Scientist: The target is a protein-tyrosine-phosphatase from Reinekea thalattae, or possibly one domain of it: MMKVLFVCLGNICRSPTAEAVLRQKLEQQSIHSVEVDSAGTAGYHIGNPPDERAIAAGKAKGYALSSLSARQLNVEDFNEFDLILAMDEANLRDIHHIQPKGSLATVAMASSFSEQSFINVADPYYGDAQGFYDVIQQCESIALGIIEHYKQDASR

The starting design is a 63-residue minibinder: QEEEIERIIFLRRRLLELEAEIEAIRAAGEEGSEEAEQEERSLEAQFFLYSRRLIRAIRRFLQ

Modelled complex:
Amino acid sequence: MMKVLFVCLGNICRSPTAEAVLRQKLEQQSIHSVEVDSAGTAGYHIGNPPDERAIAAGKAKGYALSSLSARQLNVEDFNEFDLILAMDEANLRDIHHIQPKGSLATVAMASSFSEQSFINVADPYYGDAQGFYDVIQQCESIALGIIEHYKQDASR
Amino acid sequence: QEEEIERIIFLRRRLLELEAEIEAIRAAGEEGSEEAEQEERSLEAQFFLYSRRLIRAIRRFLQ
């Protein structure tokens, strides 16, 4: 069982999209031994559903986000999850600031798994609708890479 | 192909950047906090992931 946590600032745009995309890709490939969740480094939106624009873009591409609810990253996550993946470099720094001593989770940039040349998944909040579709496309590339990584490790 | 060459250039640049960051943490001395050790482990994990991607890209280009 591999457990993956995506982390962005507010857990309403980027990380819930990454969660929904990976969950759908896993289901499409009948992979049931990988679990996925998402969280935010800030508590601004705890309890809220994802941004309506992220939900709309997700629905248009076949990804279900509307049932997700924002939560904040906590110290227990570092013992629960195998991979904690930052959507951007600021998120990565924030994760390290709260990471407990001796935690076992692998912390990395989510883009490390993508075959594409981006480093950060940019926050779409202040942009236009295209930004939300760009996030989905990046998350699809990340999800495929995570699945390839899982398959390589499982075959060992 | 031009796309595969661009991917190789990006991956090699990224690996050099990660290596430099790791060396910088190590050169700062081991008086470092738990945070510095965790950052180094994260950079090493990312270095491993990018290395696998680079090897695959080179193999595809040479085919």

How does it sit?

Colleague: Every structure and binding effect here is computed rather than measured. The binder has two helices. The second makes most of the contacts, running from the target's His96 and the loop after it, across the Val107 to Met109 strand, to Ser112 and Glu115. The first helix reaches the target's loop from Glu115 to Ile119.

Scientist: What does the first candidate, Glu35Leu in the binder's second helix, do?

Colleague: It is predicted to be helpful. Glu35 hydrogen-bonds to the target's His97, whereas leucine rests against His96. A histidine ring offers a flat face, which plausibly suits a nonpolar neighbor. The binder's Arg52 also gains a salt bridge to the target's Asp153. This candidate becomes the working design.

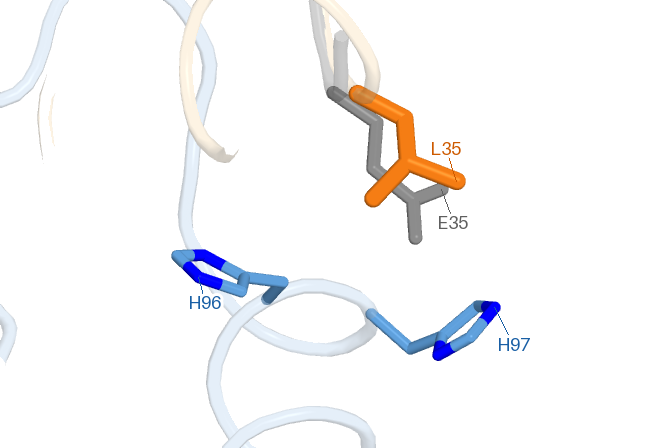
Glu35Leu beside His96 and His97, with the old side chain gray, the new one orange and target residues blue. In every panel, a dashed line is a polar contact in that particular model; the discussion ignores those that don't recur across predictions.

Scientist: And Arg53Leu, further along that helix?

Colleague: That edit is predicted to be harmful, so we keep arginine. Arg53 hydrogen-bonds to the target backbone at Ser111, Ser112, Ser114 and Gln116. Leucine can only lean on Met109 and Ser112, and the binder sits differently. Those backbone bonds probably help fix its orientation.

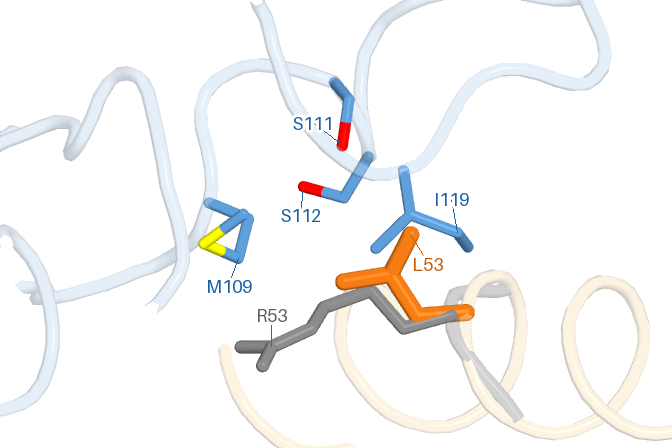
Arg53Leu near the target's Met109, Ser111, Ser112 and Ile119, with the old binder laid onto the new pose.

Scientist: What about its neighbor, with Arg52Phe?

Colleague: Harmless, by the prediction, but no gain, so the working design stands. Arg52 hydrogen-bonds to the target's His149 and Gln152 and pairs with Asp153. Phenylalanine keeps only the packing against Gln152, while the binder's Arg7 gains a salt bridge to Glu115. The lost polar contacts appear dispensable, or are compensated.

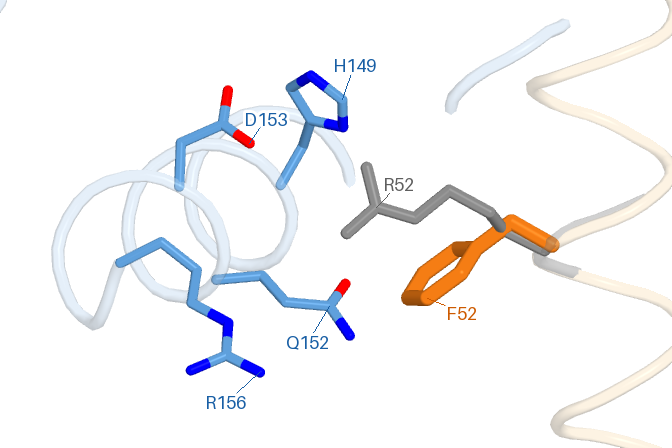
Arg52Phe with the target's His149, Gln152, Asp153 and Arg156.

Scientist: How does Ser42Gln fare?

Colleague: It is predicted to be very harmful and is dropped. Ser42, midway along the second helix, hydrogen-bonds to the backbone of the target's Val107. With glutamine, the binder has no reliable placement. Glutamine can hydrogen-bond too, so the likely trouble is its length where the helix approaches the strand closely.

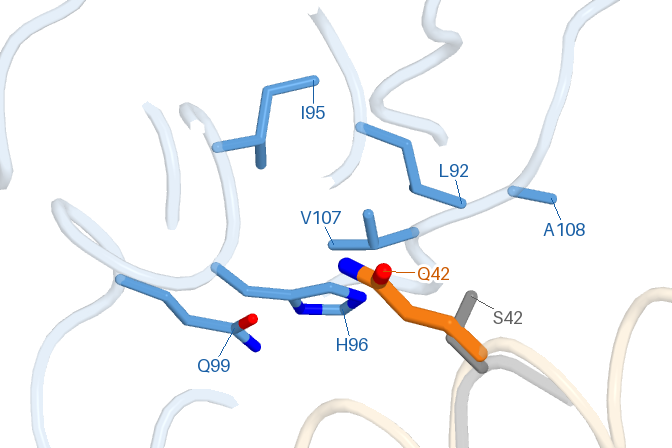
Ser42Gln laid onto the earlier design's pose, among the target's Leu92, Ile95, His96, Gln99, Val107 and Ala108.

Scientist: What happens with Glu34Asp?

Colleague: The prediction is harmless, with no real change, and Glu34 stays. In the working design it lies against the target's Lys101 and hydrogen-bonds to the Gly102 backbone. The shorter aspartate loses that bond but keeps its charge and the lysine contact, which may be enough. The binder's Phe10 also picks up Ile119.

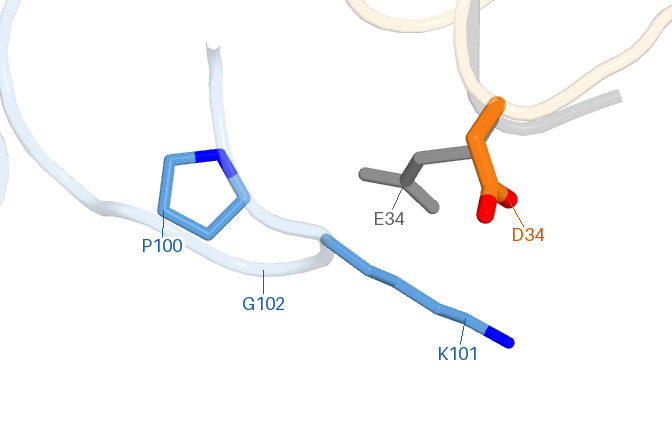
Glu34Asp beside the target's Pro100, Lys101 and Gly102.

Scientist: And Gln38Arg, a turn further on?

Colleague: This is also predicted to be harmless, though no better, so it isn't adopted. Gln38 hydrogen-bonds to the backbone of the target's Gln99 and Pro100. Arginine bonds to the backbone of His96 and Gln99 instead, and both side chains rest on Gln99. Phe10 again reaches Ile119. It looks like an even trade.

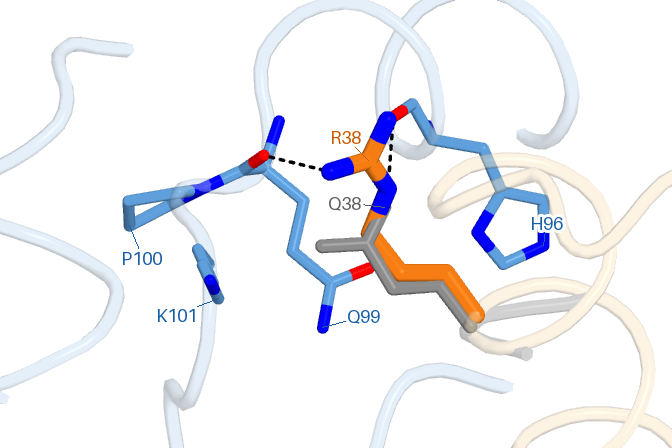
Gln38Arg with the target's His96, Gln99, Pro100 and Lys101.

Scientist: What does Gln46Leu do?

Colleague: The computed effect is severely harmful, and glutamine stays. At the center of the interface, Gln46 lies on the target's Ala108 and Met109 and hydrogen-bonds to Ser112. The leucine candidate finds no dependable pose. Nonpolar neighbors might seem to invite leucine, but it branches earlier and cannot hydrogen-bond through its side chain. Either could matter.

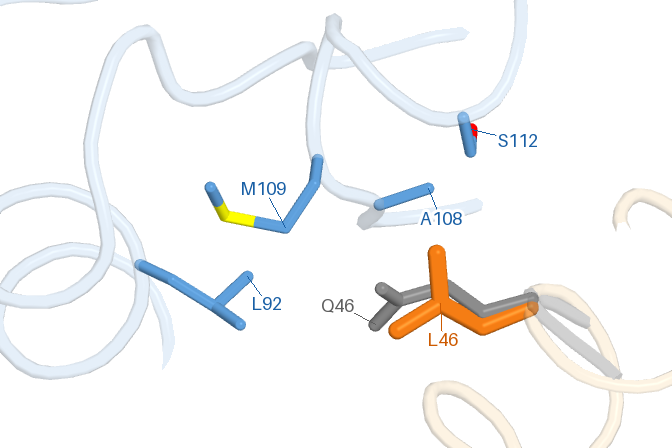
Gln46Leu with the target's Leu92, Ala108, Met109 and Ser112.

Scientist: In the first helix, what about Phe10Ala?

Colleague: It is predicted to be harmful and is set aside. Phe10 covers the target's Ser117, while alanine makes no lasting contact. The binder's Arg7 also loses its hydrogen bond to the Glu115 backbone. The large ring probably helps seat this helix against the loop.

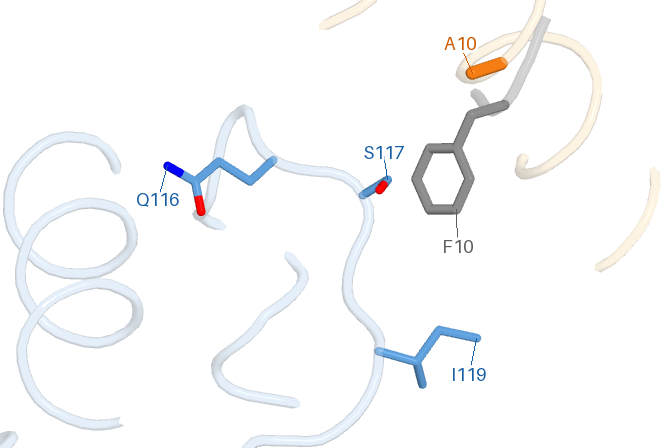
Phe10Ala near the target's Gln116, Ser117 and Ile119.

Scientist: Back on the second helix, how about Tyr50Glu?

Colleague: Strongly harmful, the prediction says, so tyrosine remains. Tyr50 presses against the target's Ser112. Glutamate keeps that contact and adds a hydrogen bond, and the binder's Arg7 now touches Glu115. However, Arg53 loses its bond to the Ser112 backbone, and Arg56 its salt bridge to Glu115. The new negative charge may draw those arginines away from the target.

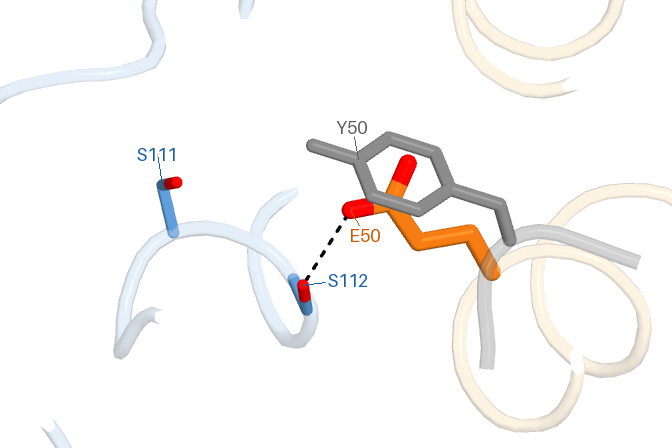
Tyr50Glu beside the target's Ser111 and Ser112.

Scientist: And Leu49Thr?

Colleague: We leave that one behind, as it is predicted to be harmful. Leu49 nestles against the target's Ser112 and Phe113, but the shorter, more polar threonine reaches only Ser112. The binder's Gln46 also loses its bond to Ser112, and Arg52 its packing on Gln152. Nonpolar contact with Phe113 seems to steady this stretch.

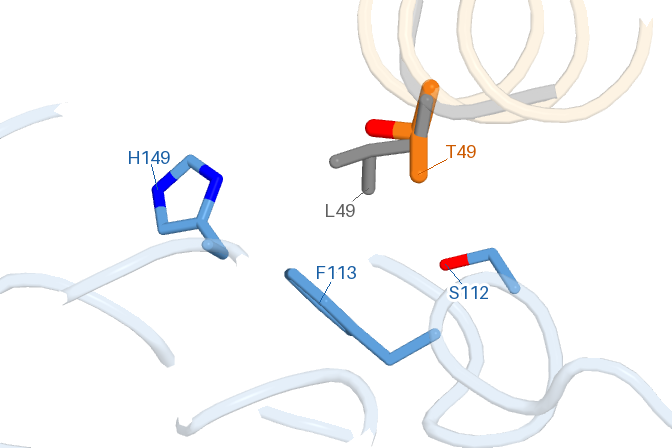
Leu49Thr with the target's Ser112, Phe113 and His149.

Scientist: What about Leu49Ser?

Colleague: It is predicted to be very harmful, and leucine stays. The binder no longer settles into a convincing position. Serine is smaller still than threonine and presumably leaves the space beside the target's Ser112 and Phe113 unfilled.

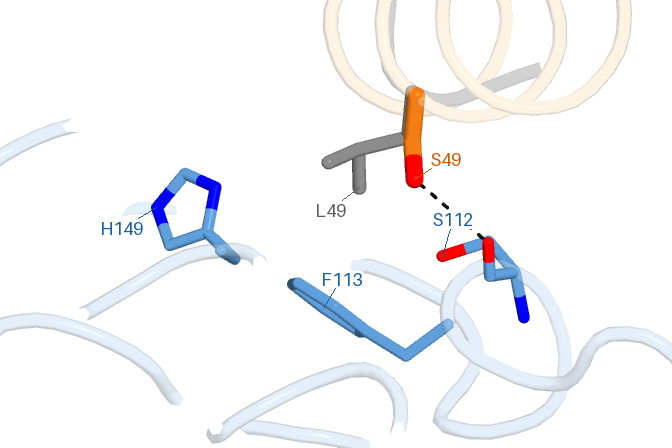
Leu49Ser with the target's Ser112, Phe113 and His149.

Scientist: And Leu49Phe?

Colleague: That too is predicted to be very harmful and is discarded. Again no reliable pose replaces leucine's fit against Ser112 and Phe113. Being nonpolar is apparently not enough, and the rigid ring may be too bulky. Together, these edits suggest a space that fits leucine closely.

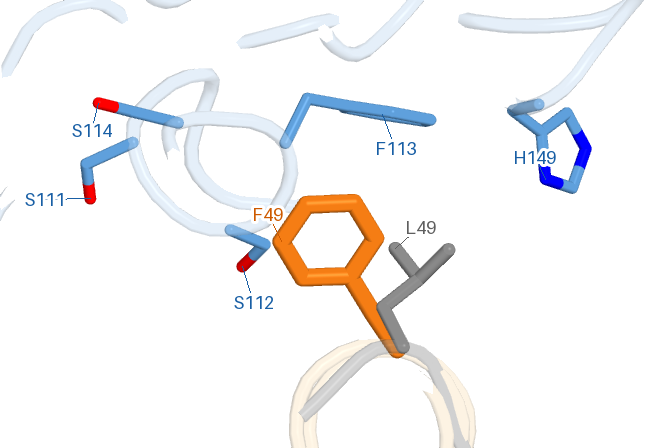
Leu49Phe laid onto the earlier design's pose, near the target's Ser111, Ser112, Phe113, Ser114 and His149.

Scientist: How does Leu35Trp compare with the working design?

Colleague: It comes out as harmful in the prediction, so Leu35 is retained. Leucine sits against the target's His96, whereas tryptophan only grazes His96 and His97. The binder's Arg52 loses its salt bridge to Asp153, although Phe10 gains contact with Ile119 and Arg53 with Ser114. A compact nonpolar group seems to fit here better than a large ring.

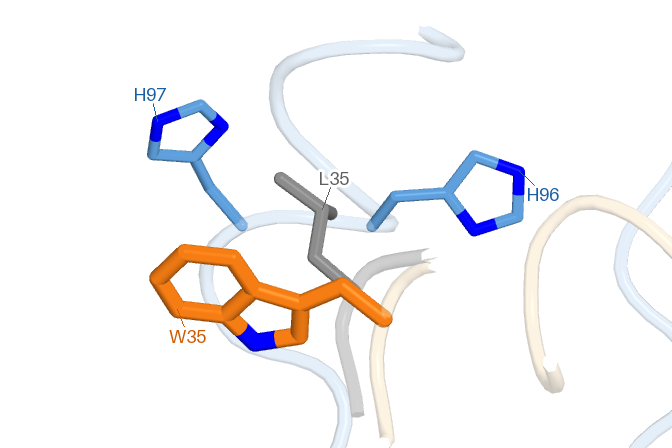
Leu35Trp beside the target's His96 and His97.

Scientist: What of Arg41Tyr?

Colleague: The edit is predicted to be harmful, and we keep arginine. In the working design, Arg41 only brushes the target's Gln99 and Ser103, and tyrosine is just as loosely placed by Ala105 and Thr106. These contacts don't explain the result.

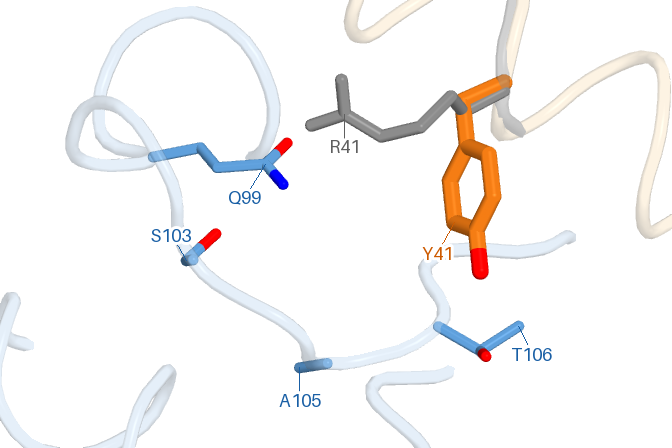
Arg41Tyr with the target's Gln99, Ser103, Ala105 and Thr106.

Scientist: And Gln38Asn?

Colleague: This one is predicted to be helpful and joins the working design. Asparagine trades glutamine's bond to the target's Pro100 backbone for one to His96, keeps the Gln99 contacts, and packs against His96. The binder's Glu34 gains a bond to the Lys101 backbone, and Phe10 touches Ile119. Arginine bonds to the same backbone positions without benefit, so the shorter side chain's snug fit against His96 may be the difference.

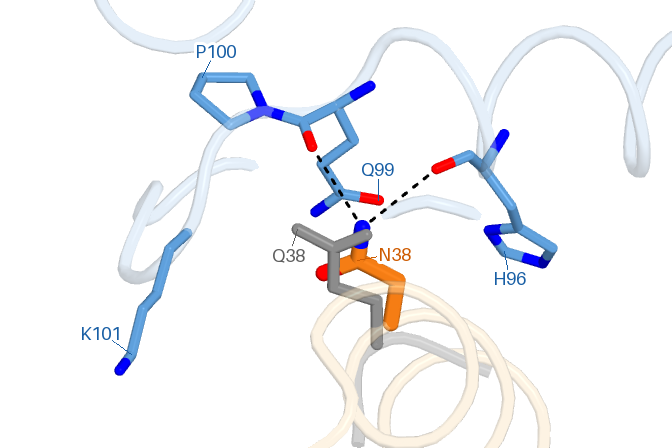
Gln38Asn with the target's His96, Gln99, Pro100 and Lys101.

Scientist: What does Ile55Val do?

Colleague: It is predicted to be harmless, changing essentially nothing, and isn't carried forward. Neither side chain at this second-helix position keeps contact with the target, so losing a methyl group plausibly matters little.

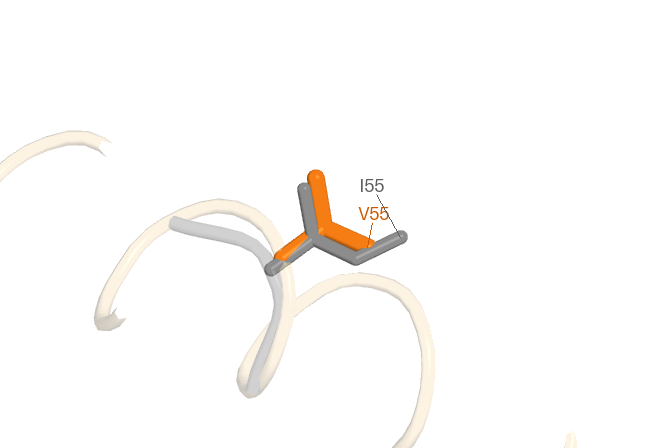
Ile55Val, with no target residue close enough to be drawn.

Scientist: Which design is best overall?

Colleague: The one combining Glu35Leu and Gln38Asn. It is predicted to be far better than the start, with a confidently modelled interface. Its sequence is: QEEEIERIIFLRRRLLELEAEIEAIRAAGEEGSELAENEERSLEAQFFLYSRRLIRAIRRFLQ

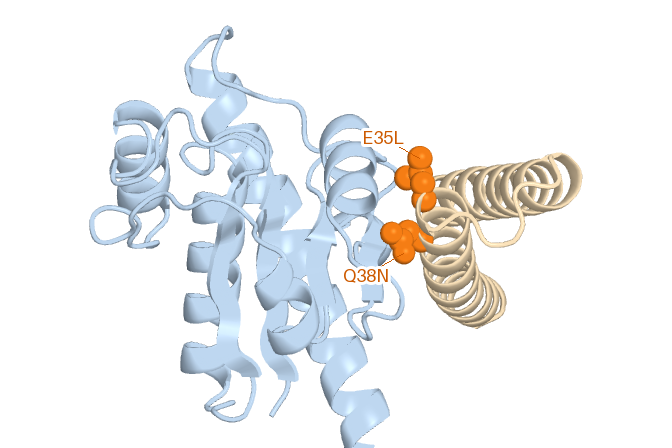
The whole final complex, with the target pale blue, the binder pale orange and the side chains that differ from the start as orange spheres.

Scientist: So what does this target want from a binder?

Colleague: The predictions favor a closely fitting helix with small Ser42 against the target's strand, Gln46 bridging Met109 and Ser112, and Leu49 against Phe113. They favor aromatic Tyr50 and Phe10, and Arg53 bonding to the target's backbone, with Arg56 and Arg60 paired to Glu115. Near the target's His96, they prefer compact, nonpolar Leu35 and short, polar Asn38. Binder positions 34, 52 and 55 tolerate the substitutions tried. The predictions argue against lengthening 42, replacing the polar side chains at 46 or 53 with leucine, resizing 49, trimming 10, or placing an acid at 50 or a bulky ring at 35 or 41.